Interviewer: Which surface of the target does this minibinder cover?

Designer: It lies across helices and neighboring loops on the FtsK domain of the DNA translocase FtsK from Streptococcus pneumoniae, where hydrophobic patches sit among charged side chains. All structures and outcomes here are computed, not measured.

Interviewer: The target sequence is: GTARAFDLSKMPHLLVAGSTGSGKSVAVNGIIASILMKARPDQVKFMMVDPKMVELSVYNDIPHLLIPVVTNPRKASKALQKVVDEMENRYELFAKVGVRNIAGFNAKVEEFNSQSEYKQIPLPFIVVIVDELADLMMVASKEVEDAIIRLGQKARAAGIHMILATQRPSVDVISGLIKANVPSRVAFAVSSGTDSR

The starting binder is: MAEFVFSDEFDELKKLLKEKFGDKGFLFAYQLLLLSEPFKDALKIRIKKSKGQEKAEKVIEFYSKLAKKQFGISREEFEKLVEEIVEFLRKR

In silico complex, binder last:
Amino acid sequence: GTARAFDLSKMPHLLVAGSTGSGKSVAVNGIIASILMKARPDQVKFMMVDPKMVELSVYNDIPHLLIPVVTNPRKASKALQKVVDEMENRYELFAKVGVRNIAGFNAKVEEFNSQSEYKQIPLPFIVVIVDELADLMMVASKEVEDAIIRLGQKARAAGIHMILATQRPSVDVISGLIKANVPSRVAFAVSSGTDSR
Amino acid sequence: MAEFVFSDEFDELKKLLKEKFGDKGFLFAYQLLLLSEPFKDALKIRIKKSKGQEKAEKVIEFYSKLAKKQFGISREEFEKLVEEIVEFLRKR
């Protein structure tokens, strides 16, 4: 709920599954709205992927977007890789300045700003939102899966969080490797074939 | 609205800066390009050769001292790094 949005550093990677009309869309938009109510554009950035072009285009004008909402699946695969690259740049920077995570880095920025003529902004959190993972997996499955796995393993300490949604939570879309690396999952009105087994 | 550090141009700049100035040169430039509005403003003034050259030089001088203290980058090396970024962006 709303309390979870207050603490972006504690936000898990989410896999949201559900058919049309199931509450999936409401949940995704609710999370976006909650973040927008609490965070300035210099605090949180979005990378949004909407291959169906129906759910996320309303956000194209917000200043929190890193790039316009990505609709082409091949371009979306490239955008995910750029987020992986950003994660790695952040880790290299953390190592150089002697911090372990984004919270440690941003504390150092605050300390620097208290004594500096020229101020720096803190590293923004990045929230990656994919409205329909299935569409990406149909076109660029190897690249998309690799990016999701790499982000799932290490991205949260770098301030990078994923919300991955799908109407088709099949094994072709949500592989065992994705499940292992994105353990927080929410299901809305999915079939009787609950994937507990 | 696109962030420069997520652009294809930045990928090219990253390769160039790592090659010429090593990881430390790249990482300091990355930090400044992402997080420092004064540095970005100073770059714009140098790129366009517009008014404000004295203010831009004060900003660059400040960051040359920080480069040495935090990253071990000499003043001369930092000036070369800044000029490389300026020349890269002018060609684009």

What do the binder swaps M1W, F6N and L27N do?

Designer: They are expected to hurt badly. In the binder's first helix, Phe6 nestles among target Met47, Leu66, Val83 and Ile126, while Leu27 in its third helix meets target Glu92, Leu93 and Lys96. Asparagine probably fills these sites poorly, but the candidate has no reliable placement to inspect. Binder Met1 has no steady contact to lose.

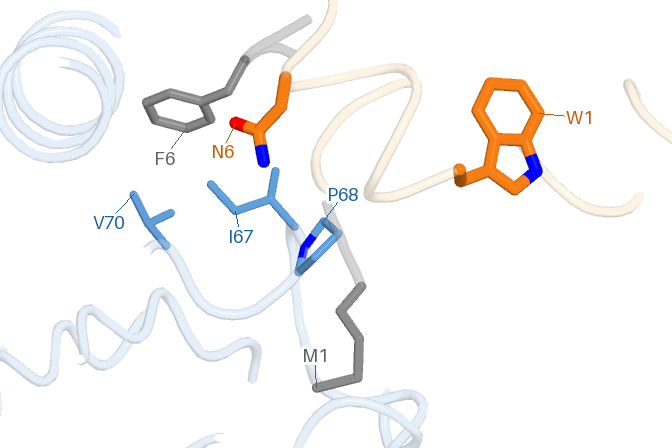
F6N and M1W near target Ile67, Pro68 and Val70, with the old binder overlaid on the new pose, old side chains gray, new ones orange and target residues blue. Here and below, any dashes link polar atoms that lie close in one sampled model; some don't hold up in repeat predictions, and the text doesn't count them.

Interviewer: What about D8E, Q31L and F62S?

Designer: These should also hurt greatly, and the binder's position becomes uncertain. Originally, binder Asp8 pairs with target Lys78 and Lys82, binder Gln31 hydrogen-bonds to target Gln120, and binder Phe62 rests against target Phe112 and Tyr118. Leucine cannot make that hydrogen bond and serine has no ring, but the blame cannot be divided.

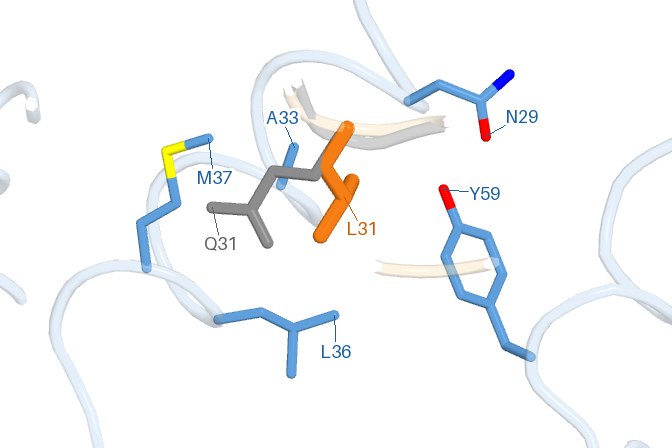
Q31L with target Asn29, Leu36 and Tyr59, the old binder overlaid on the new pose.

Interviewer: And V5R with F26L?

Designer: That pair is expected to hurt severely. Binder Val5 only grazes target Glu86, and binder Phe26 leans on target Asn89. These modest contacts do not explain so large a loss, and no dependable pose emerges.

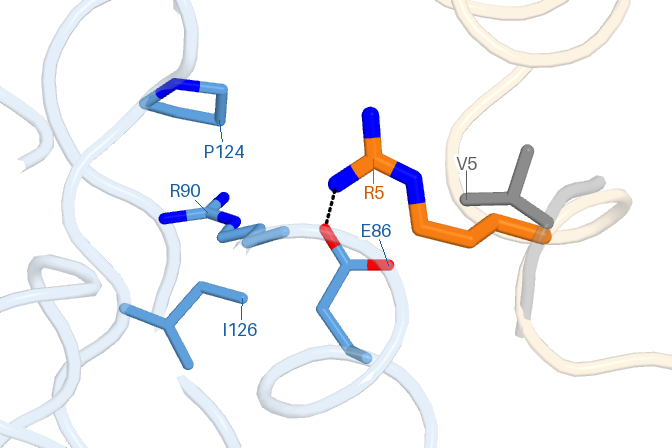
V5R with target Glu86, Arg90, Pro124 and Ile126.

Interviewer: How do Q31Y, L32A and L35F fare in the binder's third helix?

Designer: They are predicted to hurt a great deal. Binder Leu35 fits among target Phe105, Ile121 and Leu123, with a backbone hydrogen bond to Ile121, while binder Leu32 brushes target Gln120. Two added rings might crowd this region, though the placement is too uncertain to tell. The start remains the parent sequence.

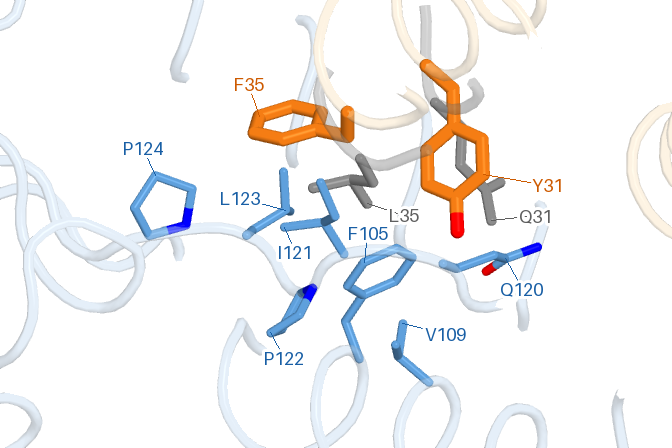
L35F and Q31Y with target Phe105, Gln120, Ile121 and Leu123.

Interviewer: What happens with A2M, V5I and L35T?

Designer: They are expected to help, and this candidate becomes the parent sequence. Binder Met2 reaches target Leu66 and Pro124, whereas alanine hardly reaches Leu66. Binder Thr35 keeps the backbone bond to target Ile121 but trades leucine's packing for contact with target Gln120. Binder Ile5 still only grazes target Glu86.

Nearby, binder Gln31 loses its hydrogen bond but meets target Phe105, and binder Leu34 meets target Leu123. Broader nonpolar contact may explain the gain, though no swap is isolated.

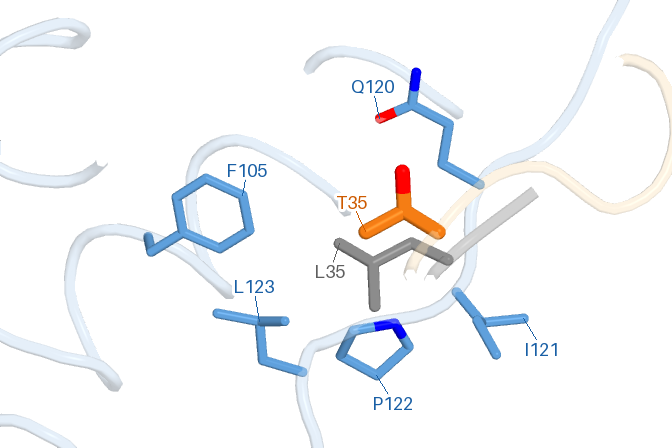
L35T with target Phe105, Gln120, Ile121 and Leu123.

Interviewer: What do Q31K and Q70E do on that background?

Designer: The pair is expected to help, and both are carried forward. Binder Lys31 lies against target Leu93 and Phe105, as glutamine does, and its longer hydrocarbon stem may suit them better. Binder Glu70, like its predecessor, has no lasting contact. Binder Thr35 also gains target Phe105, and binder Phe71 gains target Val97.

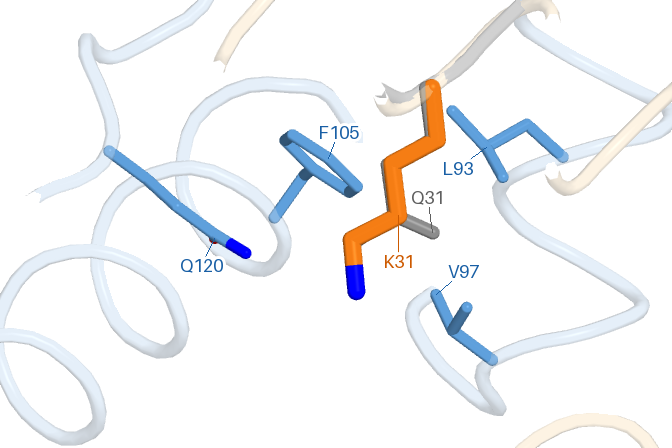
Q31K with target Leu93, Val97, Phe105 and Gln120.

Interviewer: And L34A with K49E?

Designer: Little difference is expected, so neither is kept. Alanine gives up most of binder Leu34's contact with target Leu123, while binder position 49 makes no steady contact either way. Shifts elsewhere may compensate, including a salt bridge from binder Glu3 to target Lys45.

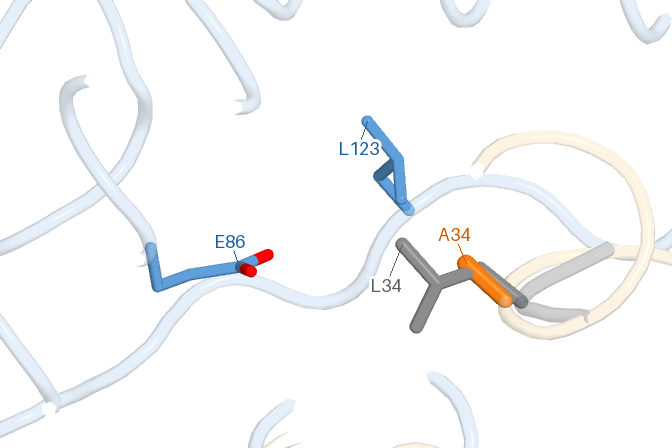
L34A with target Glu86 and Leu123.

Interviewer: How about F6N with K14L?

Designer: This should hurt heavily, and the binder finds no convincing placement. It gives up the Phe6 ring and the hydrogen bond from its Lys14 to target Asn89. Both candidates carrying F6N fare poorly, suggesting that the ring anchors the first helix, although that swap never appears alone.

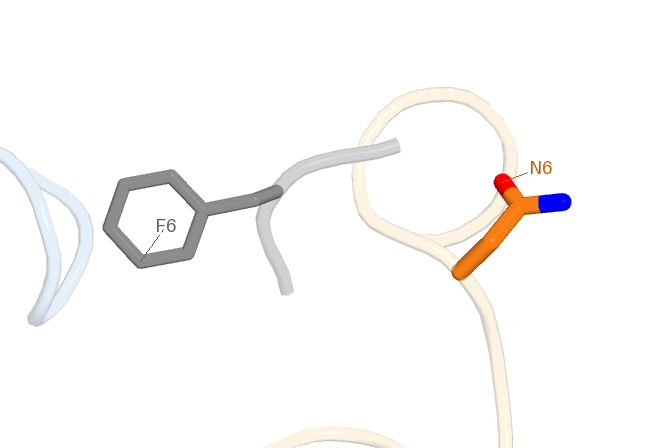
F6N, with the old binder overlaid on the new pose and no target residue near enough to draw.

Interviewer: What comes of D8E and L34Y?

Designer: They are expected to be roughly neutral, and the parent sequence stays. Binder Tyr34 hydrogen-bonds to target Glu86 and Arg90 and contacts target Leu123 and Pro124. However, binder Glu8 loses aspartate's salt bridges despite having the same charge, and binder Phe6 slips from target Met47 and Ile126. The gains and losses may cancel.

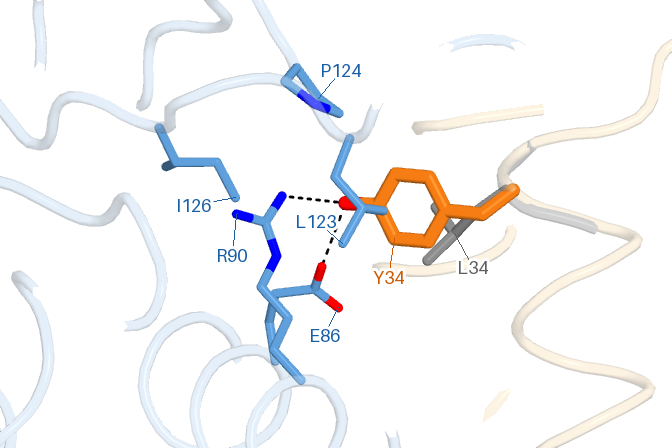
L34Y with target Glu86, Arg90, Leu123 and Pro124.

Interviewer: And E3W, K24E and E37M?

Designer: They should neither help nor hurt appreciably, and none is retained. Before and after, binder position 3 skims target Leu66, binder position 24 skims target Lys96, and binder position 37 has no stable partner. Such peripheral sites seem to tolerate quite different chemistry.

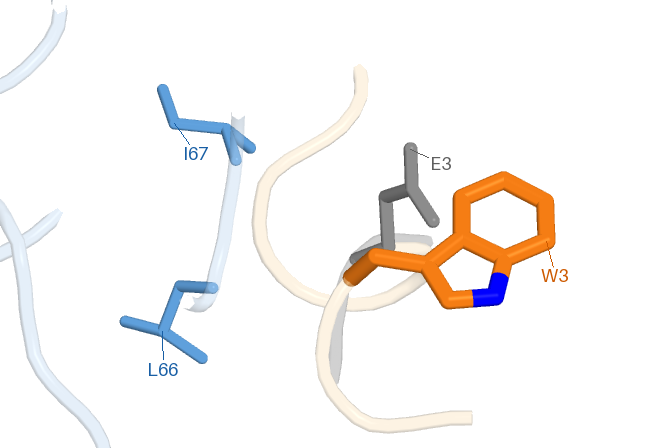
E3W with target Leu66 and Ile67.

Interviewer: What is the prediction for M2S and K31H?

Designer: They are expected to hurt sharply. Binder His31 keeps target Leu93 and Phe105 and adds a hydrogen bond to target Gln120, but the small binder Ser2 loses methionine's packing. Binder Phe6 also leaves target Met47 and Ile126, and binder Leu27 leaves target Leu93. The new bond apparently cannot repay those losses.

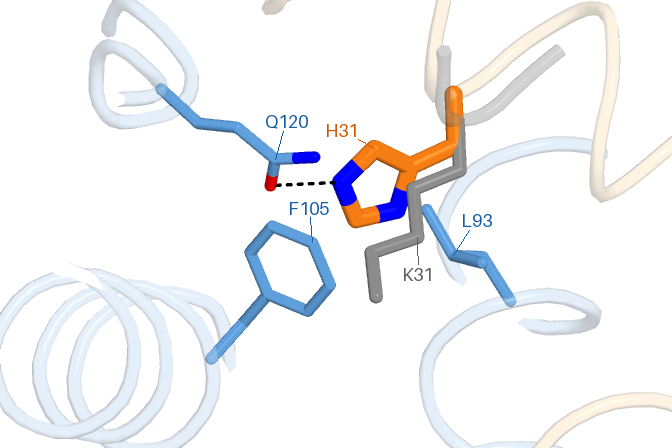
K31H with target Leu93, Phe105 and Gln120.

Interviewer: What about D8W with F62N?

Designer: This pair should hurt substantially. Binder Trp8 finds no steady partner in place of the salt bridges to target Lys78 and Lys82. In the fifth helix, binder Asn62 touches and hydrogen-bonds to target Tyr118 but loses target Phe112. Either the missing charge or the missing ring could be responsible.

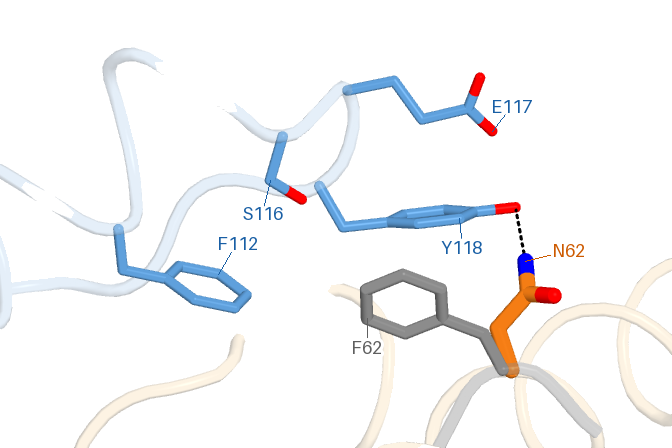
F62N with target Phe112, Ser116 and Tyr118.

Interviewer: Suppose the swaps are M2S and K31Y?

Designer: They are expected to hurt greatly. Binder Tyr31 contacts target Leu93, Phe105 and Gln120, yet binder Ser2 scarcely reaches the surface, binder Phe6 loses target Glu86 and Ile126, and binder Lys14 loses its hydrogen bond. Both M2S candidates also put a ring at position 31, so the two effects remain entangled.

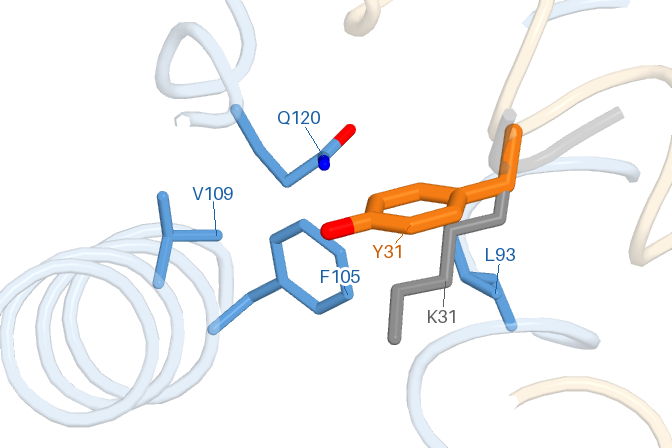
K31Y with target Leu93, Phe105, Val109 and Gln120.

Interviewer: How do Y30R and Y63I compare with the parent sequence?

Designer: They should hurt by a wide margin. Binder Tyr30 hydrogen-bonds to target Glu86 and lies along target Asn89 and Leu93. Arginine makes a salt bridge to that glutamate but abandons the leucine, so a polar-tipped ring may suit this mixed surface better. Binder Ile63 also loses tyrosine's faint contact with target Tyr118, and the binder's Phe6 and Asp8 shed contacts.

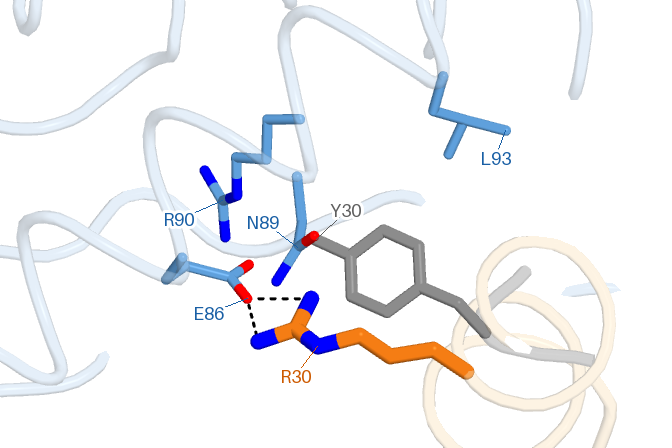
Y30R with target Glu86, Asn89, Arg90 and Leu93.

Interviewer: What if M2A, K31Q and T35L restore the starting residues there?

Designer: That is expected to hurt. Binder Leu35 recovers its original packing, but binder Ala2 loses methionine's reach, and binder Gln31 exchanges target Leu93 and Phe105 for a hydrogen bond to target Gln120. This supports the binder's Met2, Lys31 and Thr35 as a group, and they stay.

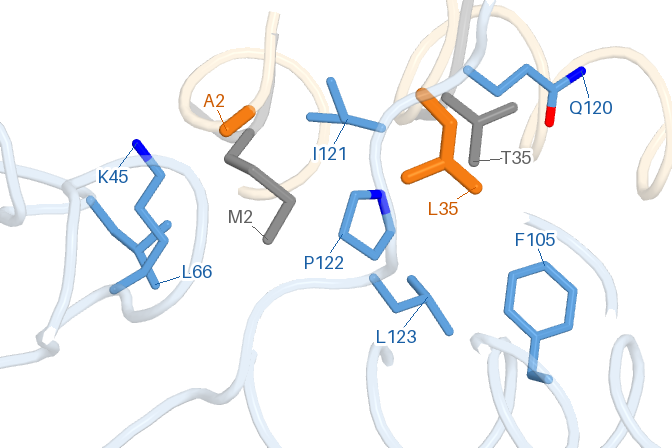
T35L and M2A with target Lys45, Leu66, Phe105, Ile121 and Leu123.

Interviewer: And L34A with L66V?

Designer: These are expected to help slightly, and both are kept. Binder Ala34 only brushes target Ile121 and Leu123, while binder Val66 retains leucine's contact with target Phe112. The binder's Thr35 now reaches target Leu123, its Met2 meets target Glu86, and its Glu3 pairs with target Lys45. Smaller side chains may let it settle differently, but L34A with K49E is neutral, so alanine alone cannot be credited.

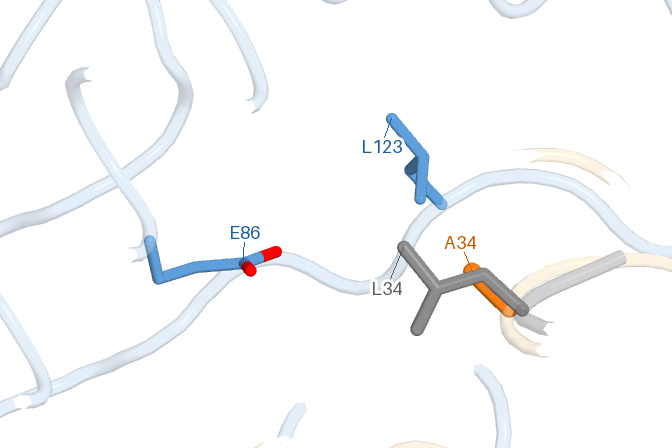
L34A with target Glu86 and Leu123.

Interviewer: Which design comes out best overall?

Designer: The one carrying A2M, V5I, Q31K, L34A, L35T, L66V and Q70E. It is predicted to be far better than the start, with a confidently modelled interface.

Its sequence is: MMEFIFSDEFDELKKLLKEKFGDKGFLFAYKLLATSEPFKDALKIRIKKSKGQEKAEKVIEFYSKVAKKEFGISREEFEKLVEEIVEFLRKR

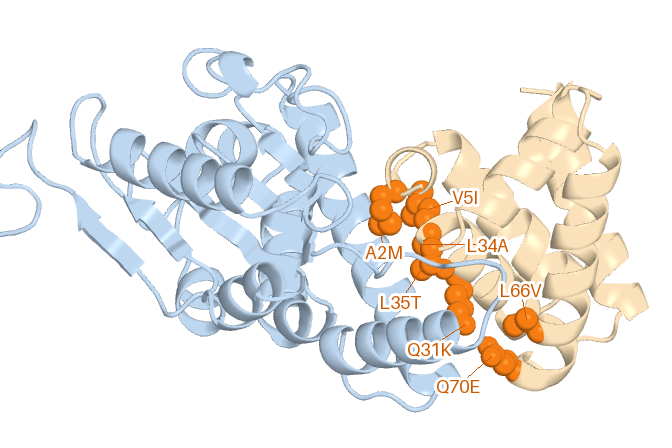
The whole final complex, with the target pale blue, the binder pale orange and side chains that differ from the start as orange spheres.

Interviewer: What does this target want from a binder?

Designer: The predictions favor aromatic side chains at three binder sites: Phe6 against target Met47, Leu66, Val83 and Ile126; Tyr30 spanning target Glu86 and Leu93; and Phe62 against target Phe112 and Tyr118. Around them, they favor a long nonpolar residue at binder position 2, leucine at 27, lysine at 31 across target Leu93 and Phe105, and threonine at 35, its backbone bonded to target Ile121. Polar support comes from binder Asp8 and Asp11 pairing with target Lys82, and binder Lys14 bonding to target Asn89.

Binder position 34 accepts small or large side chains, and positions 3, 24, 37 and 49 appear tolerant. Because the swaps come in groups, single-site lessons remain inferences. Still, the predictions disfavor replacing the aromatic anchors with polar residues, or combining serine at position 2 with a ring at 31, even when a new hydrogen bond or salt bridge appears.